Scientist: The target is the probable transcription termination protein NusA, from Archaea.

Target sequence: MGEIVLSNETVQCINLASKYSGAAIRDCIIEDDRIVFIVEKGQLGIAIGSKAKNLQRLRSLFKKAVKFVEFDEDKTRFVQNLCKPYEVKKITFEGNDGADIVRIEVNPRDKSKLIGKSGRNINMIRKMAQRHHLIKDVQII

Starting minibinder sequence: QSVEDMSPEEKEVFKKVANRILDRMLDIYDDILKALGPGGDKPIKREIGNLMQFVDETRFEVDRL

Predicted complex (target, then binder):
Amino acid sequence: MGEIVLSNETVQCINLASKYSGAAIRDCIIEDDRIVFIVEKGQLGIAIGSKAKNLQRLRSLFKKAVKFVEFDEDKTRFVQNLCKPYEVKKITFEGNDGADIVRIEVNPRDKSKLIGKSGRNINMIRKMAQRHHLIKDVQII
Amino acid sequence: QSVEDMSPEEKEVFKKVANRILDRMLDIYDDILKALGPGGDKPIKREIGNLMQFVDETRFEVDRL
């Protein structure tokens, strides 16, 4: 598997998020209006803080929405985490030679929200799934 | 009536009410976490954390109105 390569900007955002939340952070994606951080398994609560104080602090600092997604070595759980807050009804993995296509069934009312405007959210999900679990593609049913 | 049709004054009232509700939700979730006690990673605590995060995401959308 290839190493995750982080830009200087990405490293700086990770360091700030780690400093102000106290959580160990594996990765981030910087979007126009949002920053998405991957936190270590078990550290979501630390990252969020009491009454979401850490989220609110980081949002003020970055002038963007902040989202934490919990890492998991279990690829099914990690994909579910990427889809939060939306419930995943069913996940299937189809693939060959160690690369999977993931099909995600959600409530029809949540499908457009999970895709996001101009596909922004599904693109984040695909990118993080690809970077952390070698998932070739993610498709929402 | 959608939020897009609101006057600036109506939007301001909506934001204040929405933020007050969202603050109360965060307080409730935090109280639930305290009632569950200190401890390691538990599924219920992770779900509450995700709900708190969803409340904060909603606040960000409200604040941009």
């Amino acid at each position: 598997m290839g190493e995750i390569v982080l830009s200087n900007e990405t490293v700086q955002c990770i360091n700030l998020a780690s400093k102000y939340s106290g959580a160990a952070i594996r990765d981030c994606i910087i979007e126009d209006d949002r920053i998405v951080f991957i936190v270590e398994k078990g550290q979501l609560g630390i990252a969020i803080g009491s009454k979401a104080k850490n989220l609110q602090r980081l949002r003020s600092l970055f002038k963007k929405a902040v989202k934490f997604v919990e890492f998991d070595e279990d690829k099914t759980r990690f994909v579910q985490n990427l889809c939060k807050p939306y419930e995943v009804k069913k996940i299937t993995f189809e693939g060959n030679d160690g690369a999977d296509i993931v099909r995600i069934e959600v409530n029809p009312r949540d499908k457009s929200k999970l895709i996001g405007k101009s596909g922004r959210n599904i693109n984040m999900i695909r990118k993080m799934a690809q970077r952390h679990h070698l998932i070739k593609d993610v498709q929402i049913i | 009536q959608s939020v897009e049709d609101m006057s600036p004054e109506e939007k301001e009232v909506f934001k204040k009410v929405a933020n007050r509700i969202l603050d109360r939700m965060l307080d409730i979730y935090d109280d639930i976490l305290k009632a569950l006690g200190p401890g390691g990673d538990k599924p219920i605590k992770r779900e509450i954390g995700n709900l708190m995060q969803f409340v904060d995401e909603t606040r960000f959308e409200v604040d941009r109105l």

Colleague: All structures and outcomes here come from computation, and none is an experimental measurement.

Scientist: In the binder's second helix, Asp56 rests against the target's Leu55 and forms a salt bridge with its Arg59. Does changing aspartate 56 to threonine make a weaker or stronger partner?

Colleague: Weaker, the prediction suggests. The mutant has no reliable modelled placement, so I can't describe new contacts. Threonine is uncharged, which makes loss of the salt bridge a plausible cause.

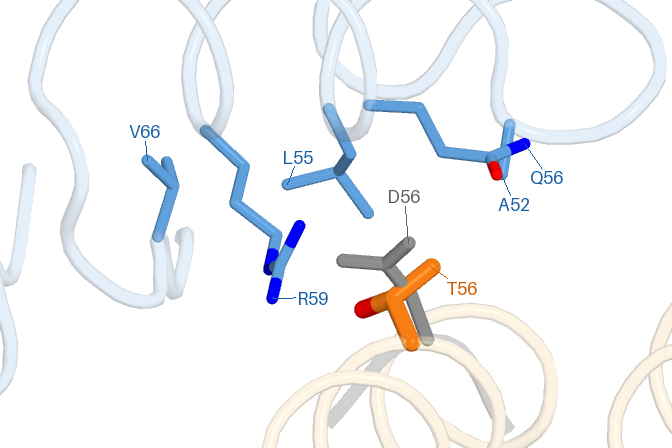
Binder aspartate 56 (gray) to threonine (orange), with target Leu55, Gln56 and Arg59 in blue. Dashes in these pictures mark polar contacts in a single prediction; the discussion ignores those that don't recur across predictions.

Scientist: On the same helix, Asn50 touches target Lys84. Would you estimate that asparagine 50 to tyrosine improves, impairs or maintains binding?

Colleague: It likely improves predicted binding, and this mutant becomes the current lead. Tyr50 still touches Lys84, reaches target Leu44 and hydrogen bonds to the backbone of target Glu70, although binder Met52 loses contact with target Ile48. The long ring seems to supply both a packing surface and a well-placed hydroxyl.

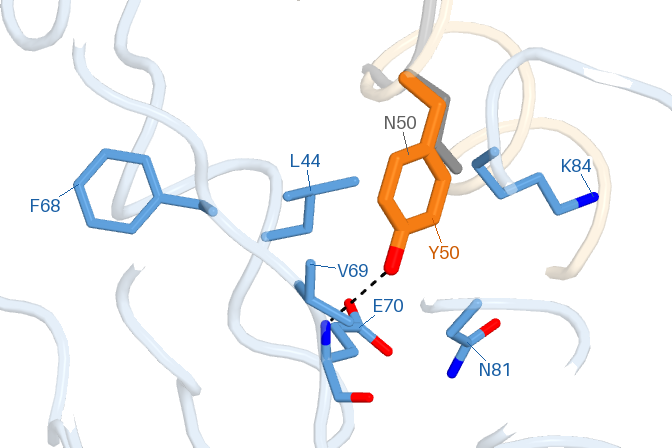
Binder asparagine 50 to tyrosine, with target Leu44, Glu70 and Lys84.

Scientist: Suppose we change that tyrosine 50 to aspartate, replacing the side chain that meets Leu44, Glu70 and Lys84. Can this mutant out-bind the current lead?

Colleague: No, it is predicted to fall far short. Asp50 forms a salt bridge with target Lys84 but gives up Leu44 and the backbone hydrogen bond, and binder Arg46 comes away from target Glu70. A charge pair apparently cannot replace the tyrosine's reach.

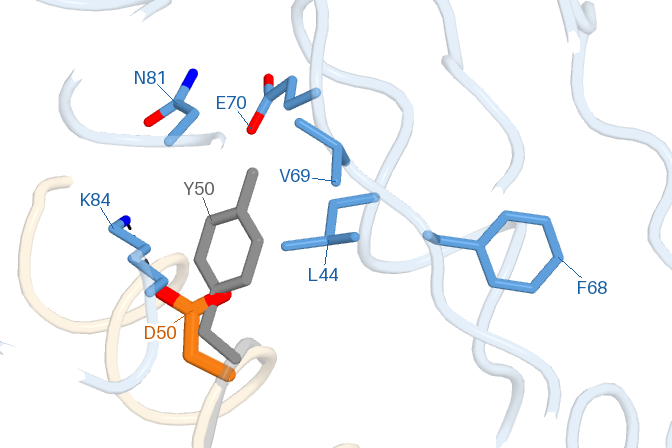
Binder tyrosine 50 to aspartate, with target Leu44, Glu70 and Lys84.

Scientist: With those same tyrosine contacts at stake, is tyrosine 50 to methionine a gain or a loss for binding, in your view?

Colleague: Seemingly a large loss in the prediction, with no dependable arrangement of the complex. I infer that hydrophobic bulk alone is insufficient here, since methionine has neither the rigid ring nor the hydroxyl. Tyr50 stays.

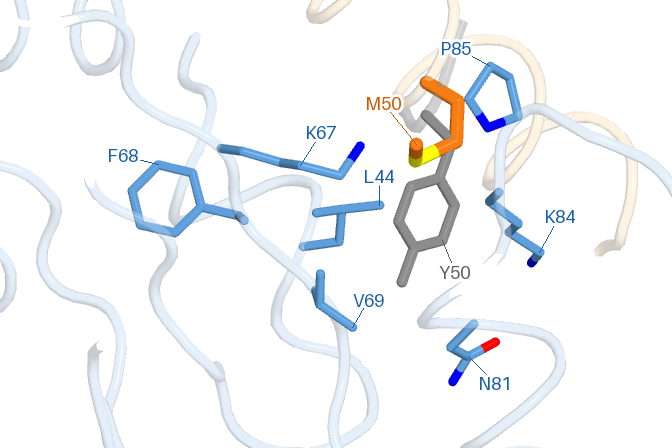
Binder tyrosine 50 to methionine, with target Leu44, Phe68 and Lys84.

Scientist: Back to binder Asp56, which lies on target Leu55 and pairs with target Arg59. How would you sort aspartate 56 to tryptophan: stronger binder, weaker binder or no change?

Colleague: Weaker binder, as modelled. Trp56 spreads over target Ala52, Leu55 and Gln56, and the binder's own Arg59 no longer sits close to the target's Arg59. Both sound helpful, but they probably fail to repay the missing salt bridge.

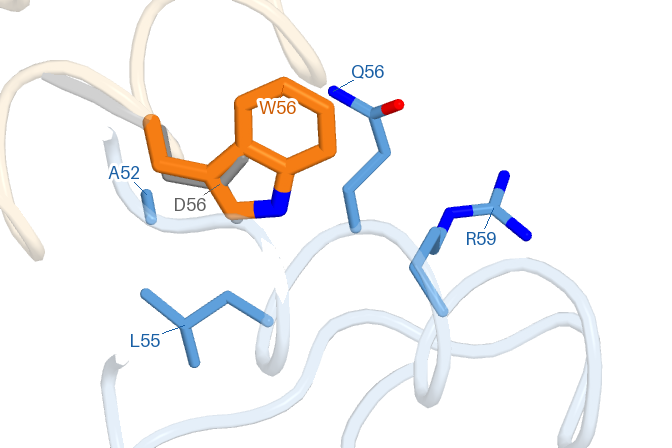
Binder aspartate 56 to tryptophan, with target Ala52, Leu55, Gln56 and Arg59.

Scientist: Aspartate 56 to glycine removes the side chain that meets Leu55 and Arg59 on the target. Is that an upgrade?

Colleague: No, a predicted downgrade. The Gly56 backbone hydrogen bonds to target Arg59, and binder Asp30 picks up target Ser50, but the charge pair and Leu55 contact at position 56 are gone. Glycine may also loosen the helix.

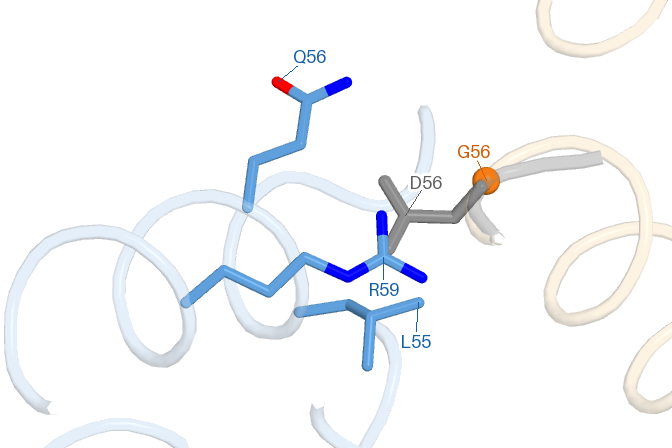
Binder aspartate 56 to glycine, with target Leu55, Gln56 and Arg59.

Scientist: A turn farther along, binder Phe60 leans on target Arg59 and Ala65. Does phenylalanine 60 to tyrosine give a weaker or stronger partner?

Colleague: Apparently neither, as computed. Tyr60 keeps those contacts and also touches target Lys64. The ring presumably does the work in either case, as the hydroxyl finds no hydrogen bond with the target. The current lead keeps Phe60.

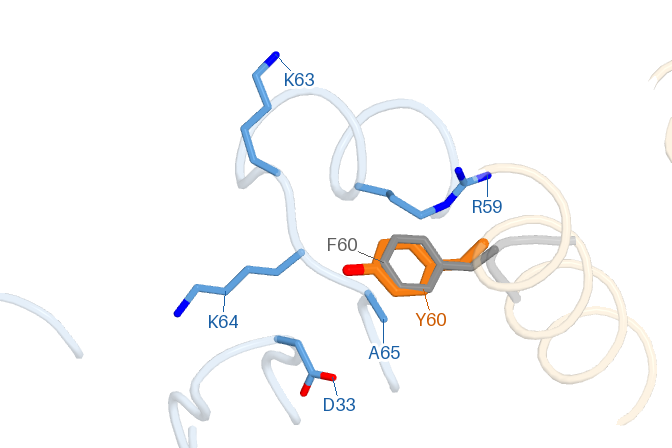
Binder phenylalanine 60 to tyrosine, with target Arg59, Lys64 and Ala65.

Scientist: Earlier in the second helix, Arg46 lies against target Glu70. Do you expect arginine 46 to aspartate to improve, impair or maintain binding?

Colleague: It is expected to improve binding, and Asp46 joins Tyr50 in the current lead. Asp46 touches target Leu44 but sits near Glu70, a like charge. Meanwhile, binder Lys42 now forms a salt bridge with Glu70 and touches target Gly42. Binder Met52 gains target Ala52, while binder Asp30 loses its hydrogen bond to target Ser50. Removing the arginine may let Lys42 reach the glutamate, outweighing the repulsion.

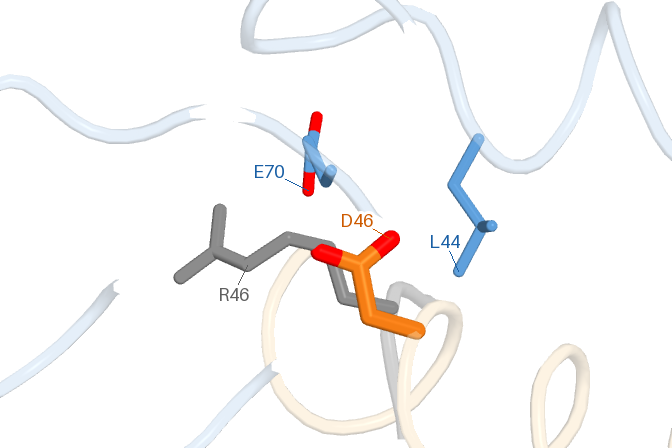
Binder arginine 46 to aspartate, with target Leu44 and Glu70.

Scientist: In this design, Asp56 still contacts target Leu55 and pairs with target Arg59. Can changing aspartate 56 to leucine beat the current lead?

Colleague: No, its predicted binding falls far short. Like tryptophan, leucine touches target Ala52, Leu55 and Gln56 and offers no charge to the arginine. That again suggests the carboxylate matters, though the contacts don't explain why this loss is so large.

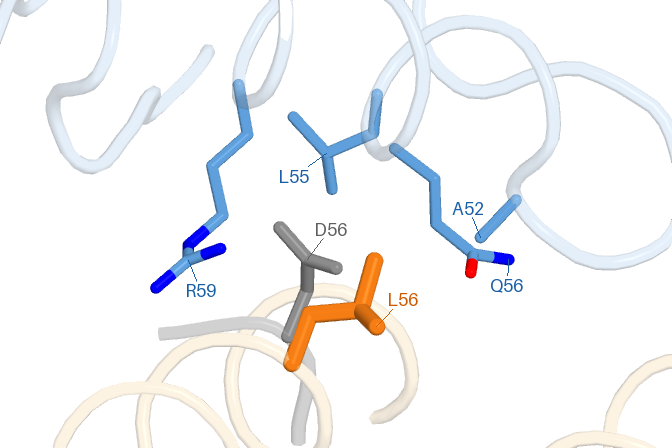
Binder aspartate 56 to leucine, with target Ala52, Leu55, Gln56 and Arg59.

Scientist: The binder's Arg59, in the second helix, sits near the target's Arg59, positive beside positive. Would you call arginine 59 to lysine a gain or a loss?

Colleague: Seemingly neither; the prediction is a wash. Lys59 only grazes the target arginine and retains the positive charge, so probably little changes at the interface. The binder keeps Arg59.

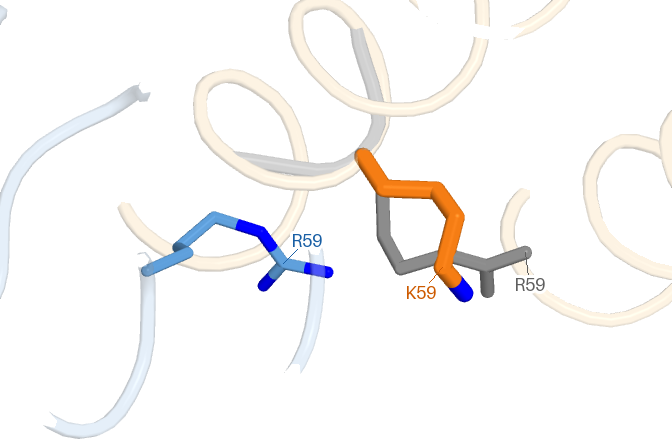
Binder arginine 59 to lysine, with target Arg59.

Scientist: Take that same binder arginine, beside its like-charged target neighbour. Where does arginine 59 to proline belong: stronger binder, weaker binder or no change?

Colleague: A much weaker binder by prediction, with no trustworthy placement on the target. Proline lacks the backbone hydrogen that a helix uses for bonding, so it probably distorts the stretch carrying binder Asp56 and Phe60.

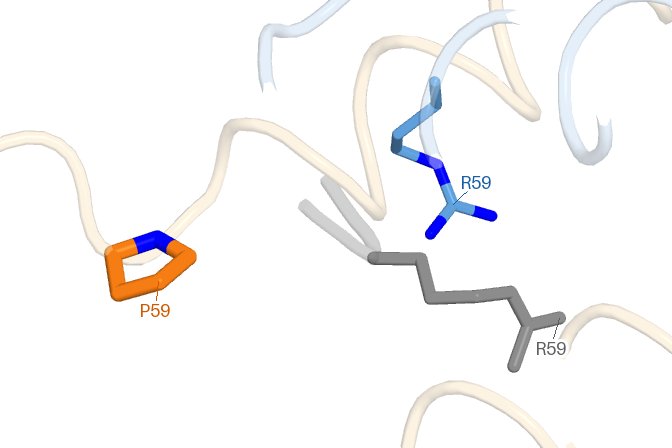
Binder arginine 59 to proline, laid onto the earlier design's pose, with target Arg59.

Scientist: Nearby on the helix, binder Glu57 makes a salt bridge with target Lys67. Is glutamate 57 to glycine an upgrade?

Colleague: No, a computed downgrade. Gly57 has no lasting contact with the target, and binder Asp46 leaves target Leu44. Binder Leu26 and Asp30 gain contacts with target Ala52 and Ser50, respectively, but the lost charge pair and a more flexible helix likely cost more.

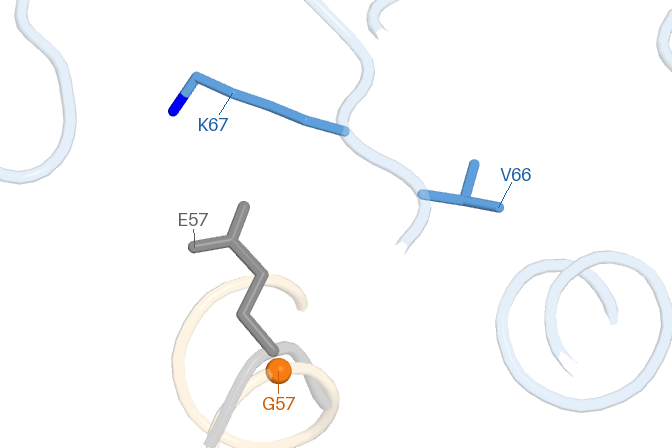
Binder glutamate 57 to glycine, with target Val66 and Lys67.

Scientist: Midway along the second helix, Gln53 touches target Leu55, Lys67 and Phe68, and hydrogen bonds to the Phe68 backbone. Does glutamine 53 to asparagine make a weaker or stronger partner?

Colleague: Stronger, it appears from the prediction, so the current lead now carries Asn53 too. It keeps Leu55 and hydrogen bonds to the backbones of both Val66 and Phe68 in a target strand. The shorter amide seems better spaced for that strand. Elsewhere, binder Tyr50 gains target Asn81 and binder Met52 regains target Ile48, though binder Lys34 approaches the like-charged target Lys51.

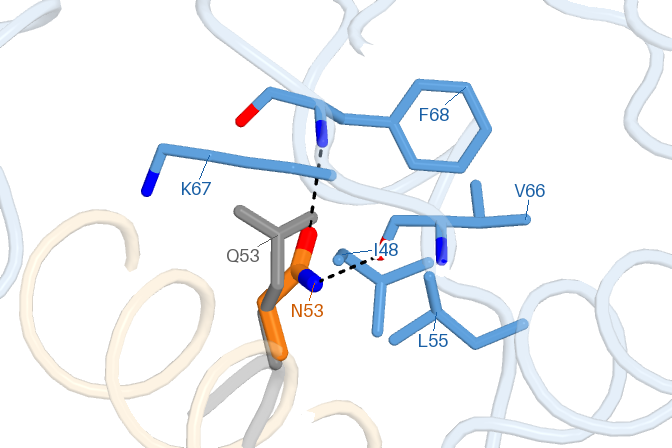
Binder glutamine 53 to asparagine, with target Leu55, Val66, Lys67 and Phe68.

Scientist: Pro43, near the beginning of that helix, has no consistent target contact. Should proline 43 to glutamate improve, impair or maintain binding?

Colleague: It likely maintains predicted binding. Glu43 forms a salt bridge with target Arg77, but a pair at the rim may gain little over interacting with water. The edit isn't carried forward.

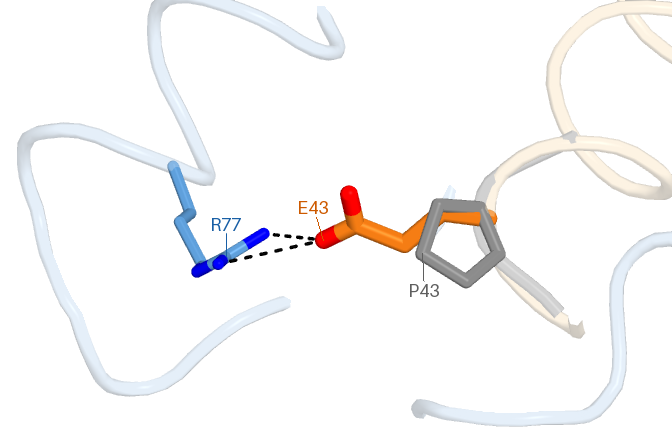
Binder proline 43 to glutamate, with target Arg77.

Scientist: Binder Arg59 still faces the positive charge of target Arg59. Can a mutant with arginine 59 to threonine out-bind the current lead?

Colleague: No, it is computed to fall far short, and its position on the target is uncertain. Threonine branches right next to the backbone and suits helices poorly. As with proline, I suspect that harm to the helix outweighs any relief from repulsion.

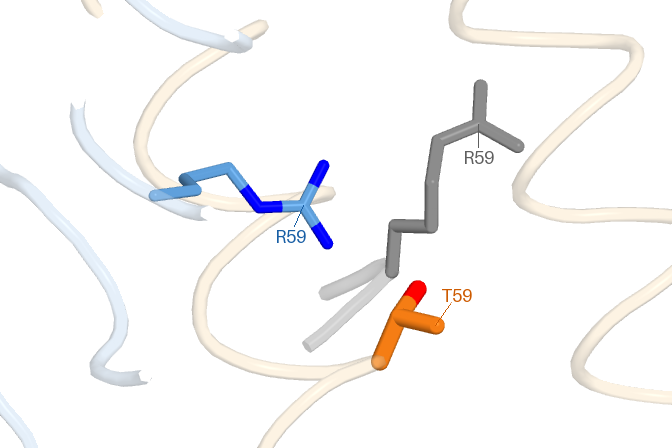
Binder arginine 59 to threonine, with target Arg59.

Scientist: In the binder's first helix, Asp30 touches target Lys51 and hydrogen bonds to its backbone. Is aspartate 30 to tryptophan a gain or a loss, as you see it?

Colleague: Seemingly neither in the model, so Asp30 stays. Trp30 lies against target Ser50 and Lys51 without the hydrogen bond. Binder Asp27 gains a salt bridge with Lys51, while binder Met52 loses target Ile48. These exchanges may roughly cancel.

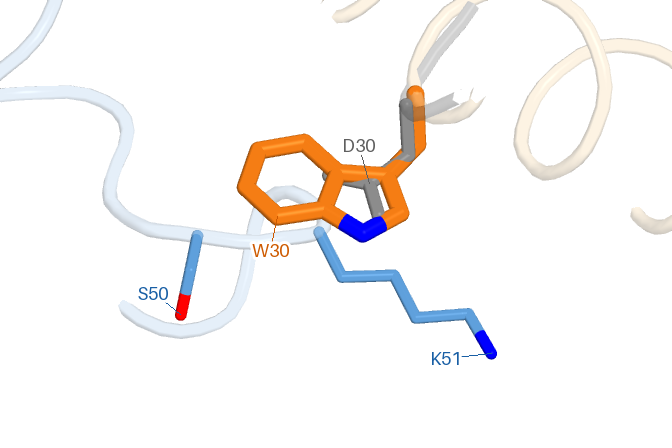
Binder aspartate 30 to tryptophan, with target Ser50 and Lys51.

Scientist: Consider arginine 59 to glutamine, again at the binder position next to target Arg59. Stronger binder, weaker binder or no change?

Colleague: No predicted change, and the arginine remains. Gln59 just brushes target Gln56 and Arg59. Binder Asp63 gains a salt bridge with that target arginine, while binder Glu57 loses its bridge to target Lys67. Glutamine, lysine and arginine all suit helices, which suggests that supporting the backbone matters more here than charge.

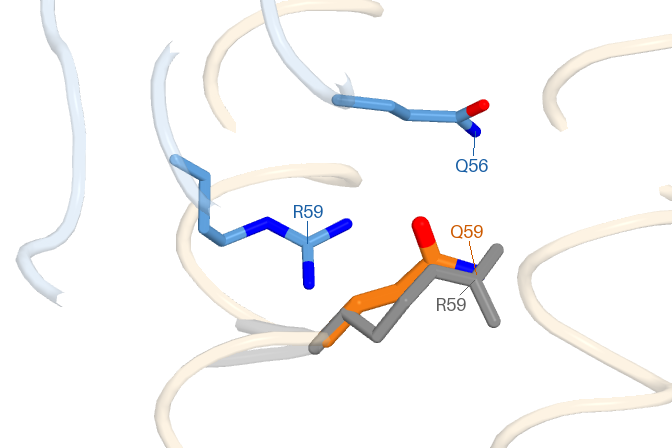
Binder arginine 59 to glutamine, with target Gln56 and Arg59.

Scientist: At the start of the second helix, Lys42 touches target Gly42 and pairs with target Glu70. Is lysine 42 to histidine an upgrade?

Colleague: No, a modelled downgrade. His42 holds no persistent target contact, and binder Asp46 slips off target Leu44. Shorter and mostly neutral, histidine probably cannot sustain the salt bridge, and new contacts from binder Asp27 and Asn53 don't appear to compensate.

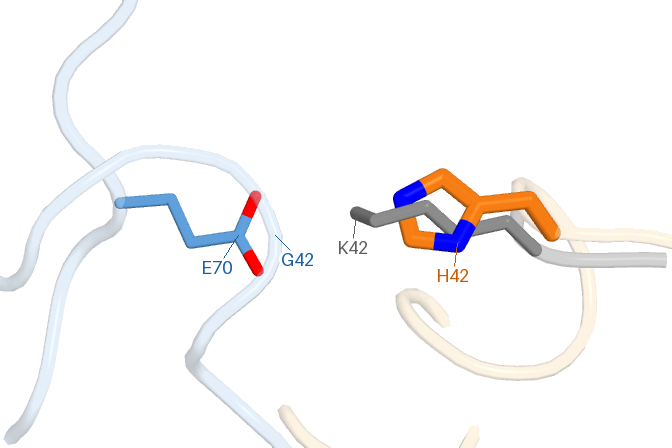
Binder lysine 42 to histidine, with target Gly42 and Glu70.

Scientist: Which design ranks best overall?

Colleague: The one combining asparagine 50 to tyrosine, arginine 46 to aspartate and glutamine 53 to asparagine. Its predicted binding is far better than the starting design's, and its interface is modelled with confidence.

Final sequence: QSVEDMSPEEKEVFKKVANRILDRMLDIYDDILKALGPGGDKPIKDEIGYLMNFVDETRFEVDRL

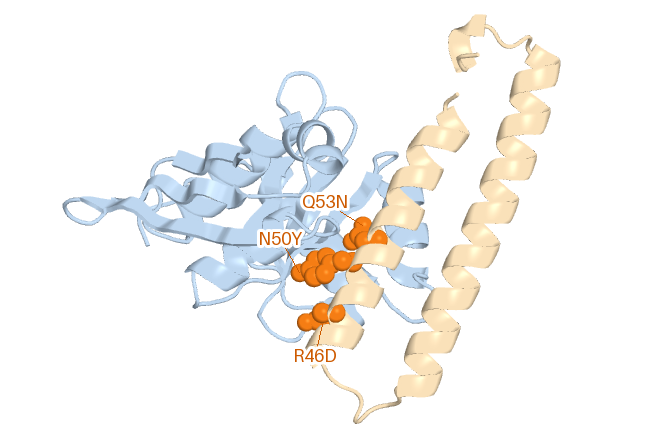
The whole final complex, with the target pale blue, the binder pale orange and the changed side chains Asp46, Tyr50 and Asn53 as orange spheres.

Scientist: So what does this target want from a binder?

Colleague: The predictions favor a helix whose side chains reach the target's backbone. That means tyrosine at binder position 50, lying against target Leu44 and Lys84 while bonding to Glu70, and asparagine at 53 for target Val66 and Phe68. They also favor matched charges: binder Asp56 with target Arg59, binder Glu57 with target Lys67, and binder Lys42 with target Glu70, apparently helped by a short aspartate at 46.

Either phenylalanine or tyrosine serves at binder position 60, and positions 30 and 43 tolerate the edits tried. At 59, the models prefer a long, helix-friendly side chain. They argue against proline or threonine there, against replacing Tyr50 with aspartate or methionine, and against trading the charge of Asp56 for more hydrophobic contact.